User: Which surface of this DUF1828 domain-containing protein from Carnobacteriaceae does the antibody Fv cover?

Target: MAQRNSLDNKVKNTTKYSYIVDCIDKQVHLLVDARDVFYNADDEIDCPLDVVLRKNNYTLQDLMNWDAREIRFIQIIDGNETILNSFSLDVNL

Starting Fv: VH: QITLKESGPTLVKPTQTLTLTCTFSGFSFKIPLVNISWIRQPPGKALEWLASIYAKDQKIYNPSLKSRLTVTKDTSKNQVVLTMTNMDPVDTATYYCARFDLGYADYWGQGTLVTVSS VL: DIQMTQSPSSLSTSVGDRVTITCRASQDINKFLAWYQQKPGKAPKLLIYDASTLQSGVASRFSGSGSGTDFTFTISSLQPEDVATYFCQQYYSPYYTFGQGTKLEIK

A model of the two together, with the target as the first chain:
């Protein structure tokens, strides 16, 4: 029997990822393609920022124009957010 | 002036572990949009990406090789180190390190040929 | 993984001729494709990024076009120093992949 196609199939919990860019006066939310999310060498969930900027049609100049201060990589499971990583841009002007 | 240079052994025996060092200069490895990657090229064949390491220590391995690869960095020495275990004659290639800026490599090392032979 | 297929695998033509090389991606990669030139015994040199943007210091006879899955690299008038192998590379994915290369020779 093809159990994967039976009535026992359930809709899985929705797992999504986002990058949030924290600026002085606003937040910019970047879409994360789940295909770019991987387990890194430390077995942590990860996604490279350059790929995310590229797929959102943004550049480093956009981050600078926004006066971006901090960037957070977020996991979202059924609406619940968990910060997986964050880093500051102030030191790297 | 941005430079990268590969160093390490040029001859290893099958089953041995290869360790290559990329020494770079002329740029700050602190911006999270830049990575240093290792790419290899068997003689007369296509380039194959092996691993990337970002300034914030994010590491990405080629999935087909990830069990054999380790990449680390020492920013105080401007170095990135590749370790590849269980070398085999099919791993004979020129190994490059390169700087990737937003996904494409604008600066490459000269490459080092590594021959795997008994 | 995203496979990049180049055509032709080799090409022999004359100085002054127009050269066209194609690269096909196994899926939509937007414009996130680069072209490299590699001469024997040397590292690749970046010529074009974002499918059509010429890298600084690269001769204007080189050009690129395309988006999605089909990409074209052109040398408008072949010069003797253009003898090399040319590679495409996608960076839509963090798992970079390269085309198998096109060896360009002069008759």
């Amino acid at each position: 029997m093809a159990q994967r196609n039976s009535l026992d199939n359930k809709v899985k919990n929705t797992t999504k990822y986002s990058y949030i860019v924290d600026c002085i006066d606003k937040q910019v939310h970047l879409l994360v393609d789940a295909r770019d999310v991987f387990y890194n060498a430390d077995d942590e969930i990860d996604c490279p920022l350059d790929v995310v900027l590229r797929k959102n049609n943004y550049t480093l100049q956009d981050l600078m124009n926004w006066d971006a201060r901090e960037i957070r990589f977020i996991q979202i499971i059924d609406g619940n957010e968990t910060i997986l990583n964050s880093f500051s841009l102030d030191v790297n002007l | 002036q941005i430079t990268l240079k590969e160093s390490g052994p040029t001859l290893v025996k099958p089953t041995q572990t290869l360790t290559l060092t990329c020494t770079f200069s002329g740029f700050s490895f602190k911006i999270p949009l830049v990575n240093i990657s290792w790419i290899r090229q068997p003689p007369g064949k296509a380039l194959e990406w092996l691993a990337s390491i970002y300034a914030k220590d994010q590491k990405i391995y080629n999935p087909s090789l990830k069990s054999r690869l380790t990449v680390t960095k020492d920013t105080s020495k401007n170095q990135v180190v590749l370790t590849m275990t269980n070398m085999d004659p099919v791993d004979t290639a020129t190994y490059y390190c390169a700087r990737f800026d937003l996904g494409y490599a604008d600066y490459w090392g000269q490459g080092t040929l590594v021959t795997v032979s008994s | 993984d995203i496979q990049m297929t180049q055509s032709p695998s080799s090409l022999s033509t004359s100085v002054g001729d127009r050269v066209t090389i194609t690269c096909r991606a196994s899926q939509d990669i937007n414009k996130f494709l680069a072209w490299y030139q590699q001469k024997p015994g040397k590292a690749p040199k970046l010529l074009i990024y974002d499918a059509s943007t010429l890298q600084s210091g690269v001769a204007s006879r080189f050009s690129g076009s395309g988006s999605g899955t089909d990409f074209t690299f052109t040398i408008s008038s072949l010069q003797p120093e253009d003898v090399a192998t040319y590679f495409c590379q996608q960076y839509y994915s963090p798992y970079y992949t390269f085309g198998q290369g096109t060896k360009l020779e002069i008759k």

Advisor: It covers the target's mostly helical stretch from P48 to K55, where hydrophobic side chains mix with charged D50, R54 and K55, along with neighbours such as F38, L60 and F87. Numbering is sequential along each chain; antibody residues are marked heavy or light, and unmarked ones are the target's. All structures, and all verdicts on how a replacement affects binding, are computed rather than measured.

User: What does heavy L33K + heavy Y54R do?

Advisor: Predicted binding is far weaker, so the start stays. Heavy L33 rests against target L49, D50, L53 and L60, while heavy Y54 covers P48 and hydrogen-bonds to D50. The variant cannot be placed reliably, so its contacts are unknown, but the charges probably suit this largely hydrophobic patch poorly.

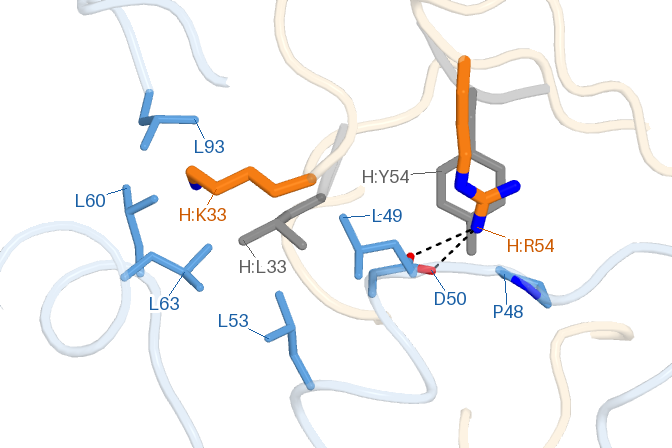
Heavy L33K + heavy Y54R, with old side chains gray, new ones orange, and target residues including P48, L49, D50 and L53 blue. Each close-up shows one of several predicted models, with close polar atoms joined by dashes; only those that persist from model to model count as bonds in the text.

User: And light Y92D + light P94F?

Advisor: This variant is superior by the score and becomes the best design so far. Light D92 trades tyrosine's packing against target K55 for a salt bridge, keeping the backbone hydrogen bond. Light F94 retains proline's contacts with D36, P48 and V51, and its ring also reaches F38. Either replacement could be responsible.

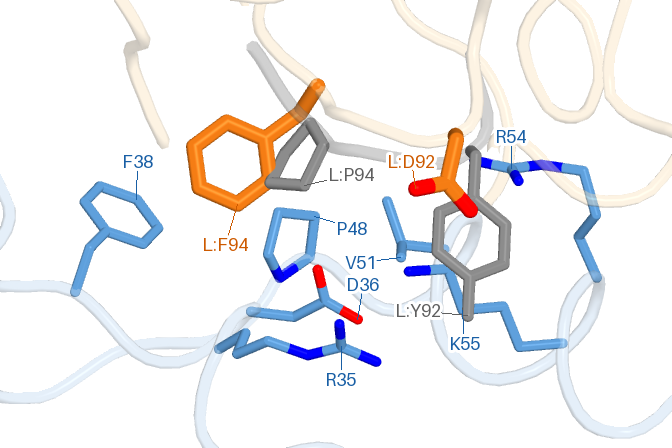
Light Y92D + light P94F beside target D36, F38, P48, V51 and K55.

User: From there, light F32Y + light D92T?

Advisor: Predicted binding is about the same, and neither is kept. Either ring at light 32 lies against target R54 and K55. Light T92 gives up the salt bridge, a loss perhaps offset by new hydrogen bonds from light S93 to D36 and R54.

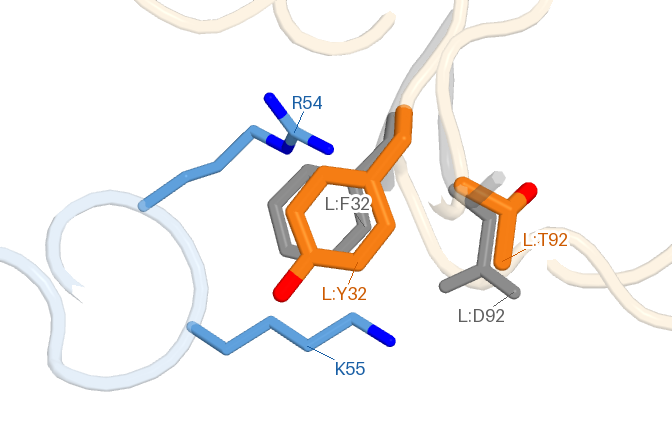
Light F32Y + light D92T with target R54 and K55.

User: How about heavy L33I + light D92Q?

Advisor: It is level by the score and is not adopted. Isoleucine preserves leucine's hydrophobic contacts with target L49, L53 and L60, exchanging L63 for D50. Light Q92 keeps only the backbone hydrogen bond to K55, suggesting that the salt bridge is dispensable.

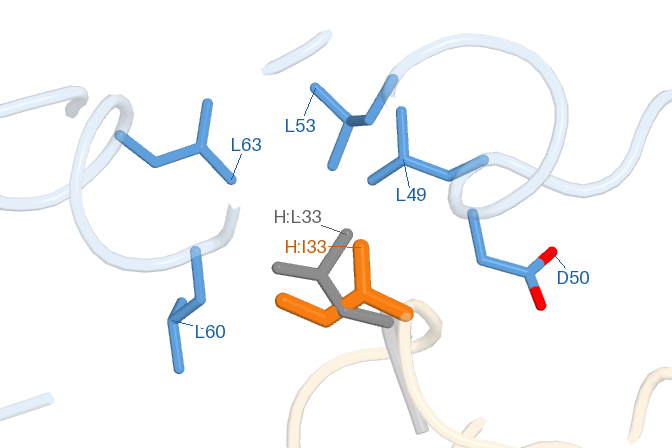
Heavy L33I among target L49, D50, L53, L60 and L63.

User: What happens with heavy I31N + heavy L102K?

Advisor: Predicted binding is stronger, and both carry forward. Heavy N31 only grazes target L60, where isoleucine sat snugly. Heavy K102 loses leucine's packing against D50 and R54 but keeps the backbone hydrogen bond to R54. The antibody also shifts on the target; the contacts do not explain the gain.

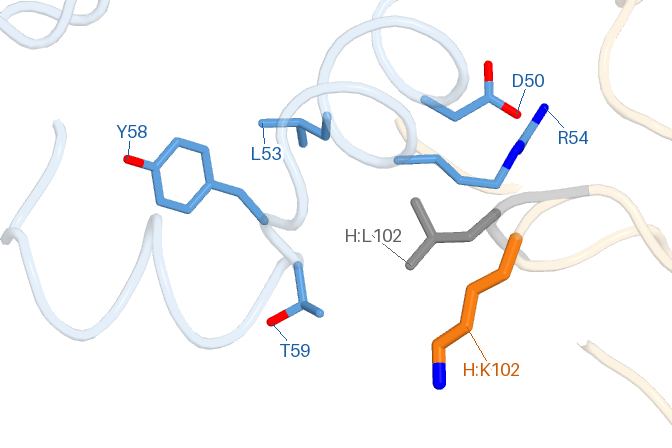
Heavy L102K near target D50, L53 and R54.

User: And heavy K30T + heavy N35G?

Advisor: That pair is inferior by the score and is dropped. Heavy K30 and heavy N35 only brush target L93 and D50, respectively, and their replacements make no lasting contact. Such small losses explain little, though glycine might loosen the loop.

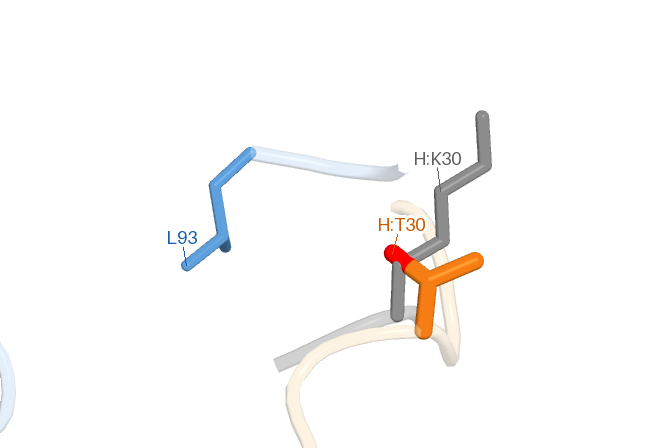
Heavy K30T with target L93.

User: What about light D92Y + light Y95F?

Advisor: Predicted binding holds steady, leaving the best design so far unchanged. Light Y92 swaps the salt bridge for packing against target K55 and a hydrogen bond to R35, plausibly an even trade. Light F95 loses only a glancing contact with F38.

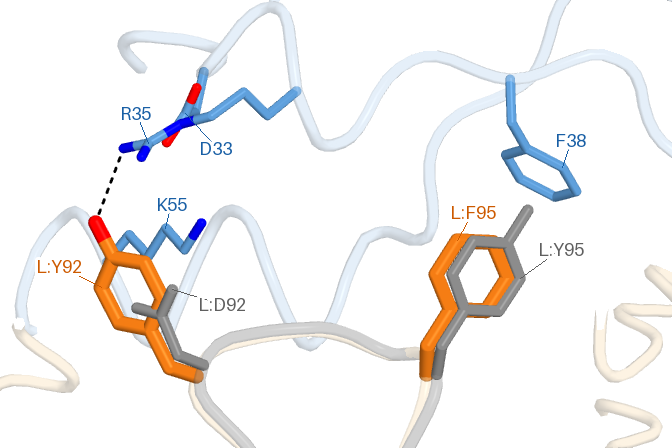
Light D92Y + light Y95F near target R35, F38 and K55.

User: How does heavy L33H + heavy I60W fare?

Advisor: Predicted binding is weaker, so neither stays. Heavy W60 adds target N40, D46 and C47 to isoleucine's F38 and P48, but heavy H33 loses L49 and L53. The more polar histidine may suit those leucines poorly, or tryptophan may crowd its neighbours.

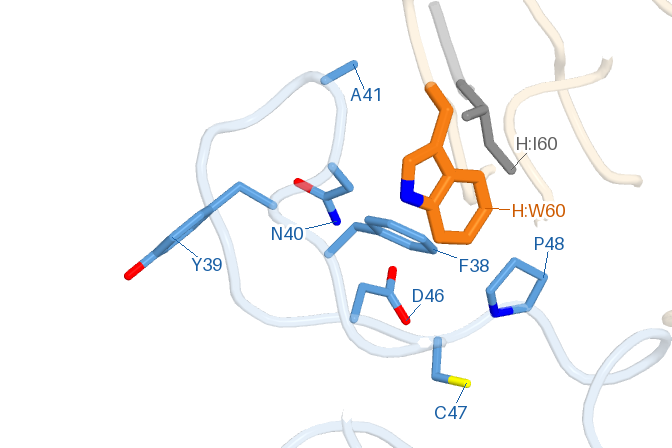
Heavy I60W beside target F38, N40, D46, C47 and P48.

User: And heavy L33P + heavy Y54D?

Advisor: By the score it is far inferior, and it is discarded. Heavy P33 no longer reaches target L49. Heavy D54 loses tyrosine's packing against P48 and D50 as well as its hydrogen bond. An acid near D50 is probably repelled, and proline may distort its own loop.

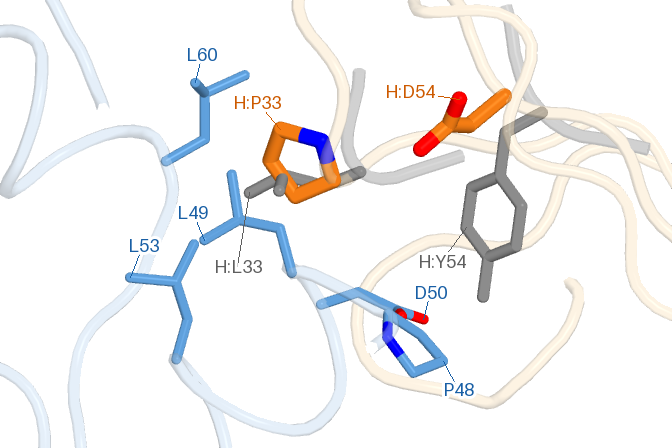
Heavy L33P + heavy Y54D with target P48, L49, D50, L53 and L60.

User: What does heavy G103A + light Y91D do?

Advisor: It gives weaker predicted binding and is set aside. Heavy 103 skims target R54 either way. Light D91 forms a salt bridge with R54 in place of tyrosine's packing, while heavy K102 loses its backbone hydrogen bond there. This arginine may prefer a ring alongside it to an opposite charge.

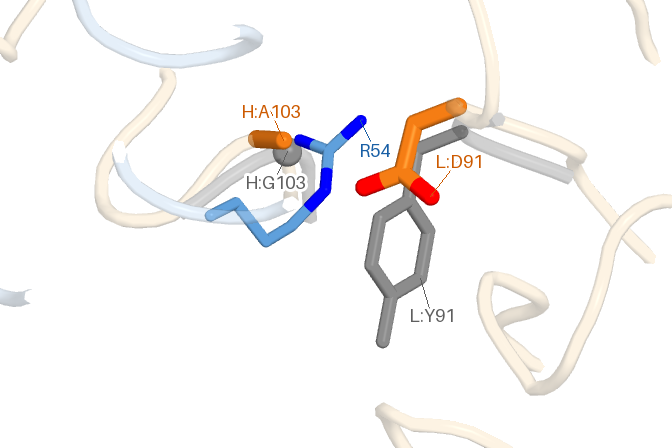
Heavy G103A + light Y91D around target R54.

User: How about heavy L33R + heavy K56N?

Advisor: Predicted binding is far weaker, and both are dropped. Heavy N56 still lies against target F87, as lysine does. Heavy R33, however, loses L49 and only grazes D50, L53 and L60, making lost hydrophobic packing the likelier cause.

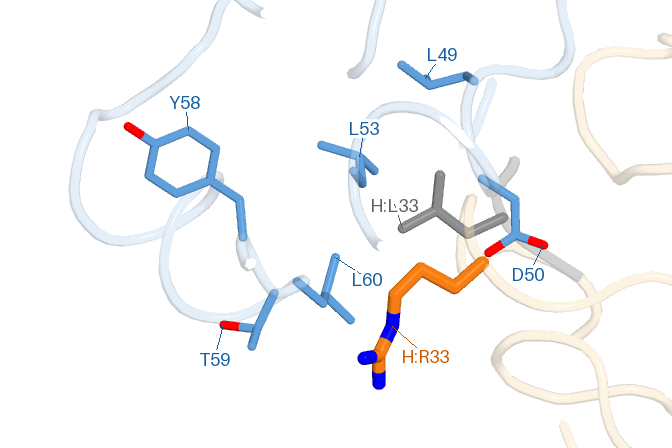
Heavy L33R near target L49, D50, L53 and L60.

User: And light D92N + light F94L?

Advisor: The variant is inferior by the score and is not kept. Light N92 loses the salt bridge to target K55, while light L94 holds D36 but lets go of F38, P48 and V51. Other variants tolerate losing that bridge, which points to the missing ring.

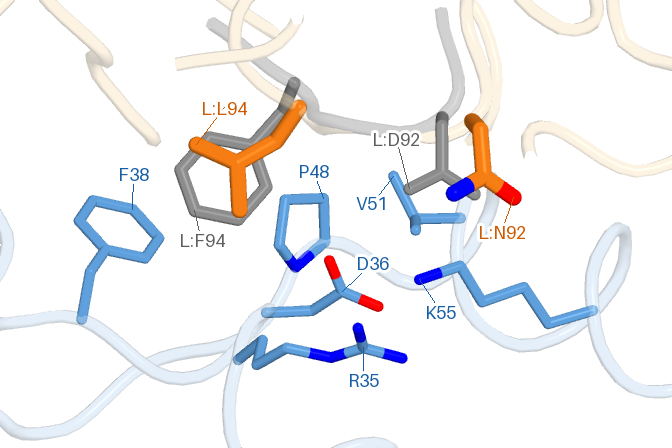
Light D92N + light F94L with target D36, F38, P48, V51 and K55.

User: What happens with heavy K59L + light F32E?

Advisor: Predicted binding is essentially unchanged, and neither carries forward. Heavy L59 turns lysine's faint contact with target A41 into packing and a hydrogen bond between backbones. Light E32 stays against R54 and adds a salt bridge. The cost of stripping water from the charges may cancel any benefit.

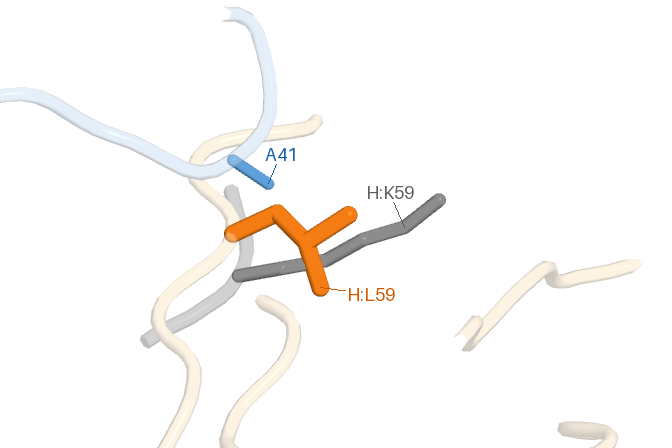
Heavy K59L next to target A41.

User: What about heavy Q58T + heavy K102M?

Advisor: It is superior by the score, making it the best design so far. Heavy T58 keeps glutamine's hydrogen bond to target D46 without the packing. Heavy M102 retains the backbone bond to R54 and settles against D50, L53 and R54. Its flexible, nonpolar side chain plausibly helps, though neither replacement is tested alone.

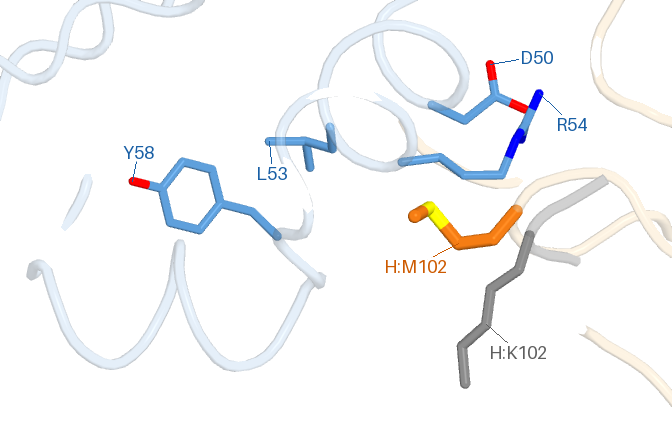
Heavy K102M beside target D50, L53, R54 and Y58.

User: And heavy M102G + light F32D?

Advisor: Predicted binding is weaker, so both are left out. Glycine keeps the backbone bond to target R54 but none of methionine's packing. Light D32 gains a salt bridge to R54 while losing the ring's contact with R54 and K55. Charge pairing apparently cannot cover these losses.

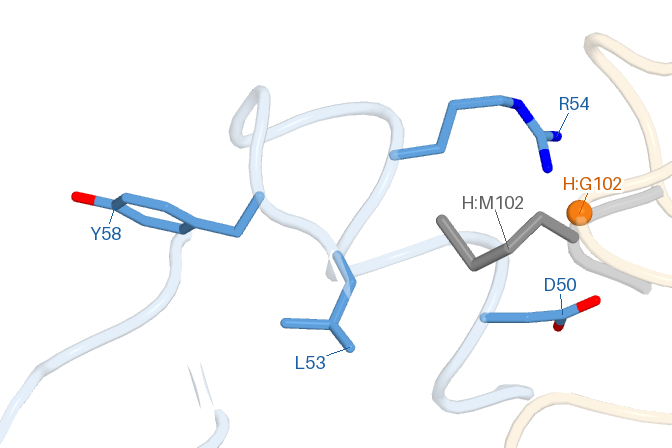
Heavy M102G with target D50, L53, R54 and Y58.

User: How does heavy M102L + light F32Q fare?

Advisor: It is inferior by the score and is not adopted. Heavy L102 rests on target D50 and T59, losing methionine's packing against L53 and R54, perhaps because it is branched. Light Q32 preserves the ring's contacts and adds a hydrogen bond to R54, yet could share the blame.

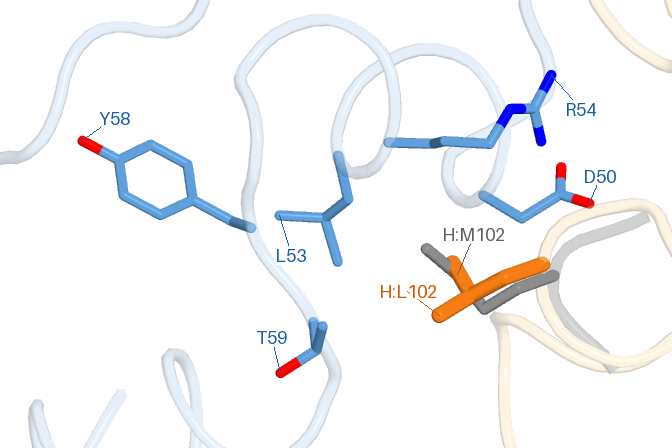
Heavy M102L near target D50, L53, R54 and T59.

User: Which design is best overall?

Advisor: The one carrying heavy I31N + heavy Q58T + heavy L102M + light Y92D + light P94F. Its predicted binding is far stronger than the start's, and its interface is modelled with confidence.

Final Fv: VH: QITLKESGPTLVKPTQTLTLTCTFSGFSFKNPLVNISWIRQPPGKALEWLASIYAKDTKIYNPSLKSRLTVTKDTSKNQVVLTMTNMDPVDTATYYCARFDMGYADYWGQGTLVTVSS VL: DIQMTQSPSSLSTSVGDRVTITCRASQDINKFLAWYQQKPGKAPKLLIYDASTLQSGVASRFSGSGSGTDFTFTISSLQPEDVATYFCQQYDSFYYTFGQGTKLEIK

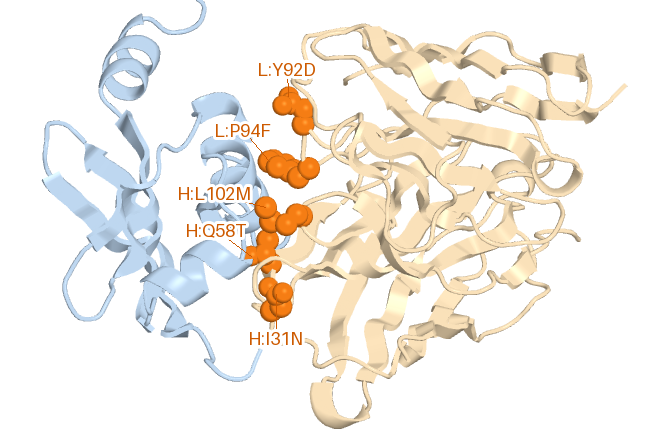
The final complex, with the target pale blue, the antibody pale orange, and side chains that differ from the start as orange spheres.

User: What does this target want from a binder?

Advisor: The predictions favor close packing around the target's helical stretch, though paired replacements make each preference an inference. They point to leucine or isoleucine at heavy 33 for target L49, L53 and L60, tyrosine at heavy 54 for P48 and D50, and methionine at heavy 102 for L53 and R54. They also favor tyrosine at light 91 against R54, and phenylalanine at light 94 for F38, P48 and V51. Light 92 is more permissive, with every side chain tried keeping the backbone hydrogen bond to K55.

They argue against charge at heavy 33 or heavy 54, histidine or proline at heavy 33, and removing the ring at light 91 or light 94. No variant that adds a salt bridge to target R54 strengthens predicted binding, so avoid giving up packing to gain one.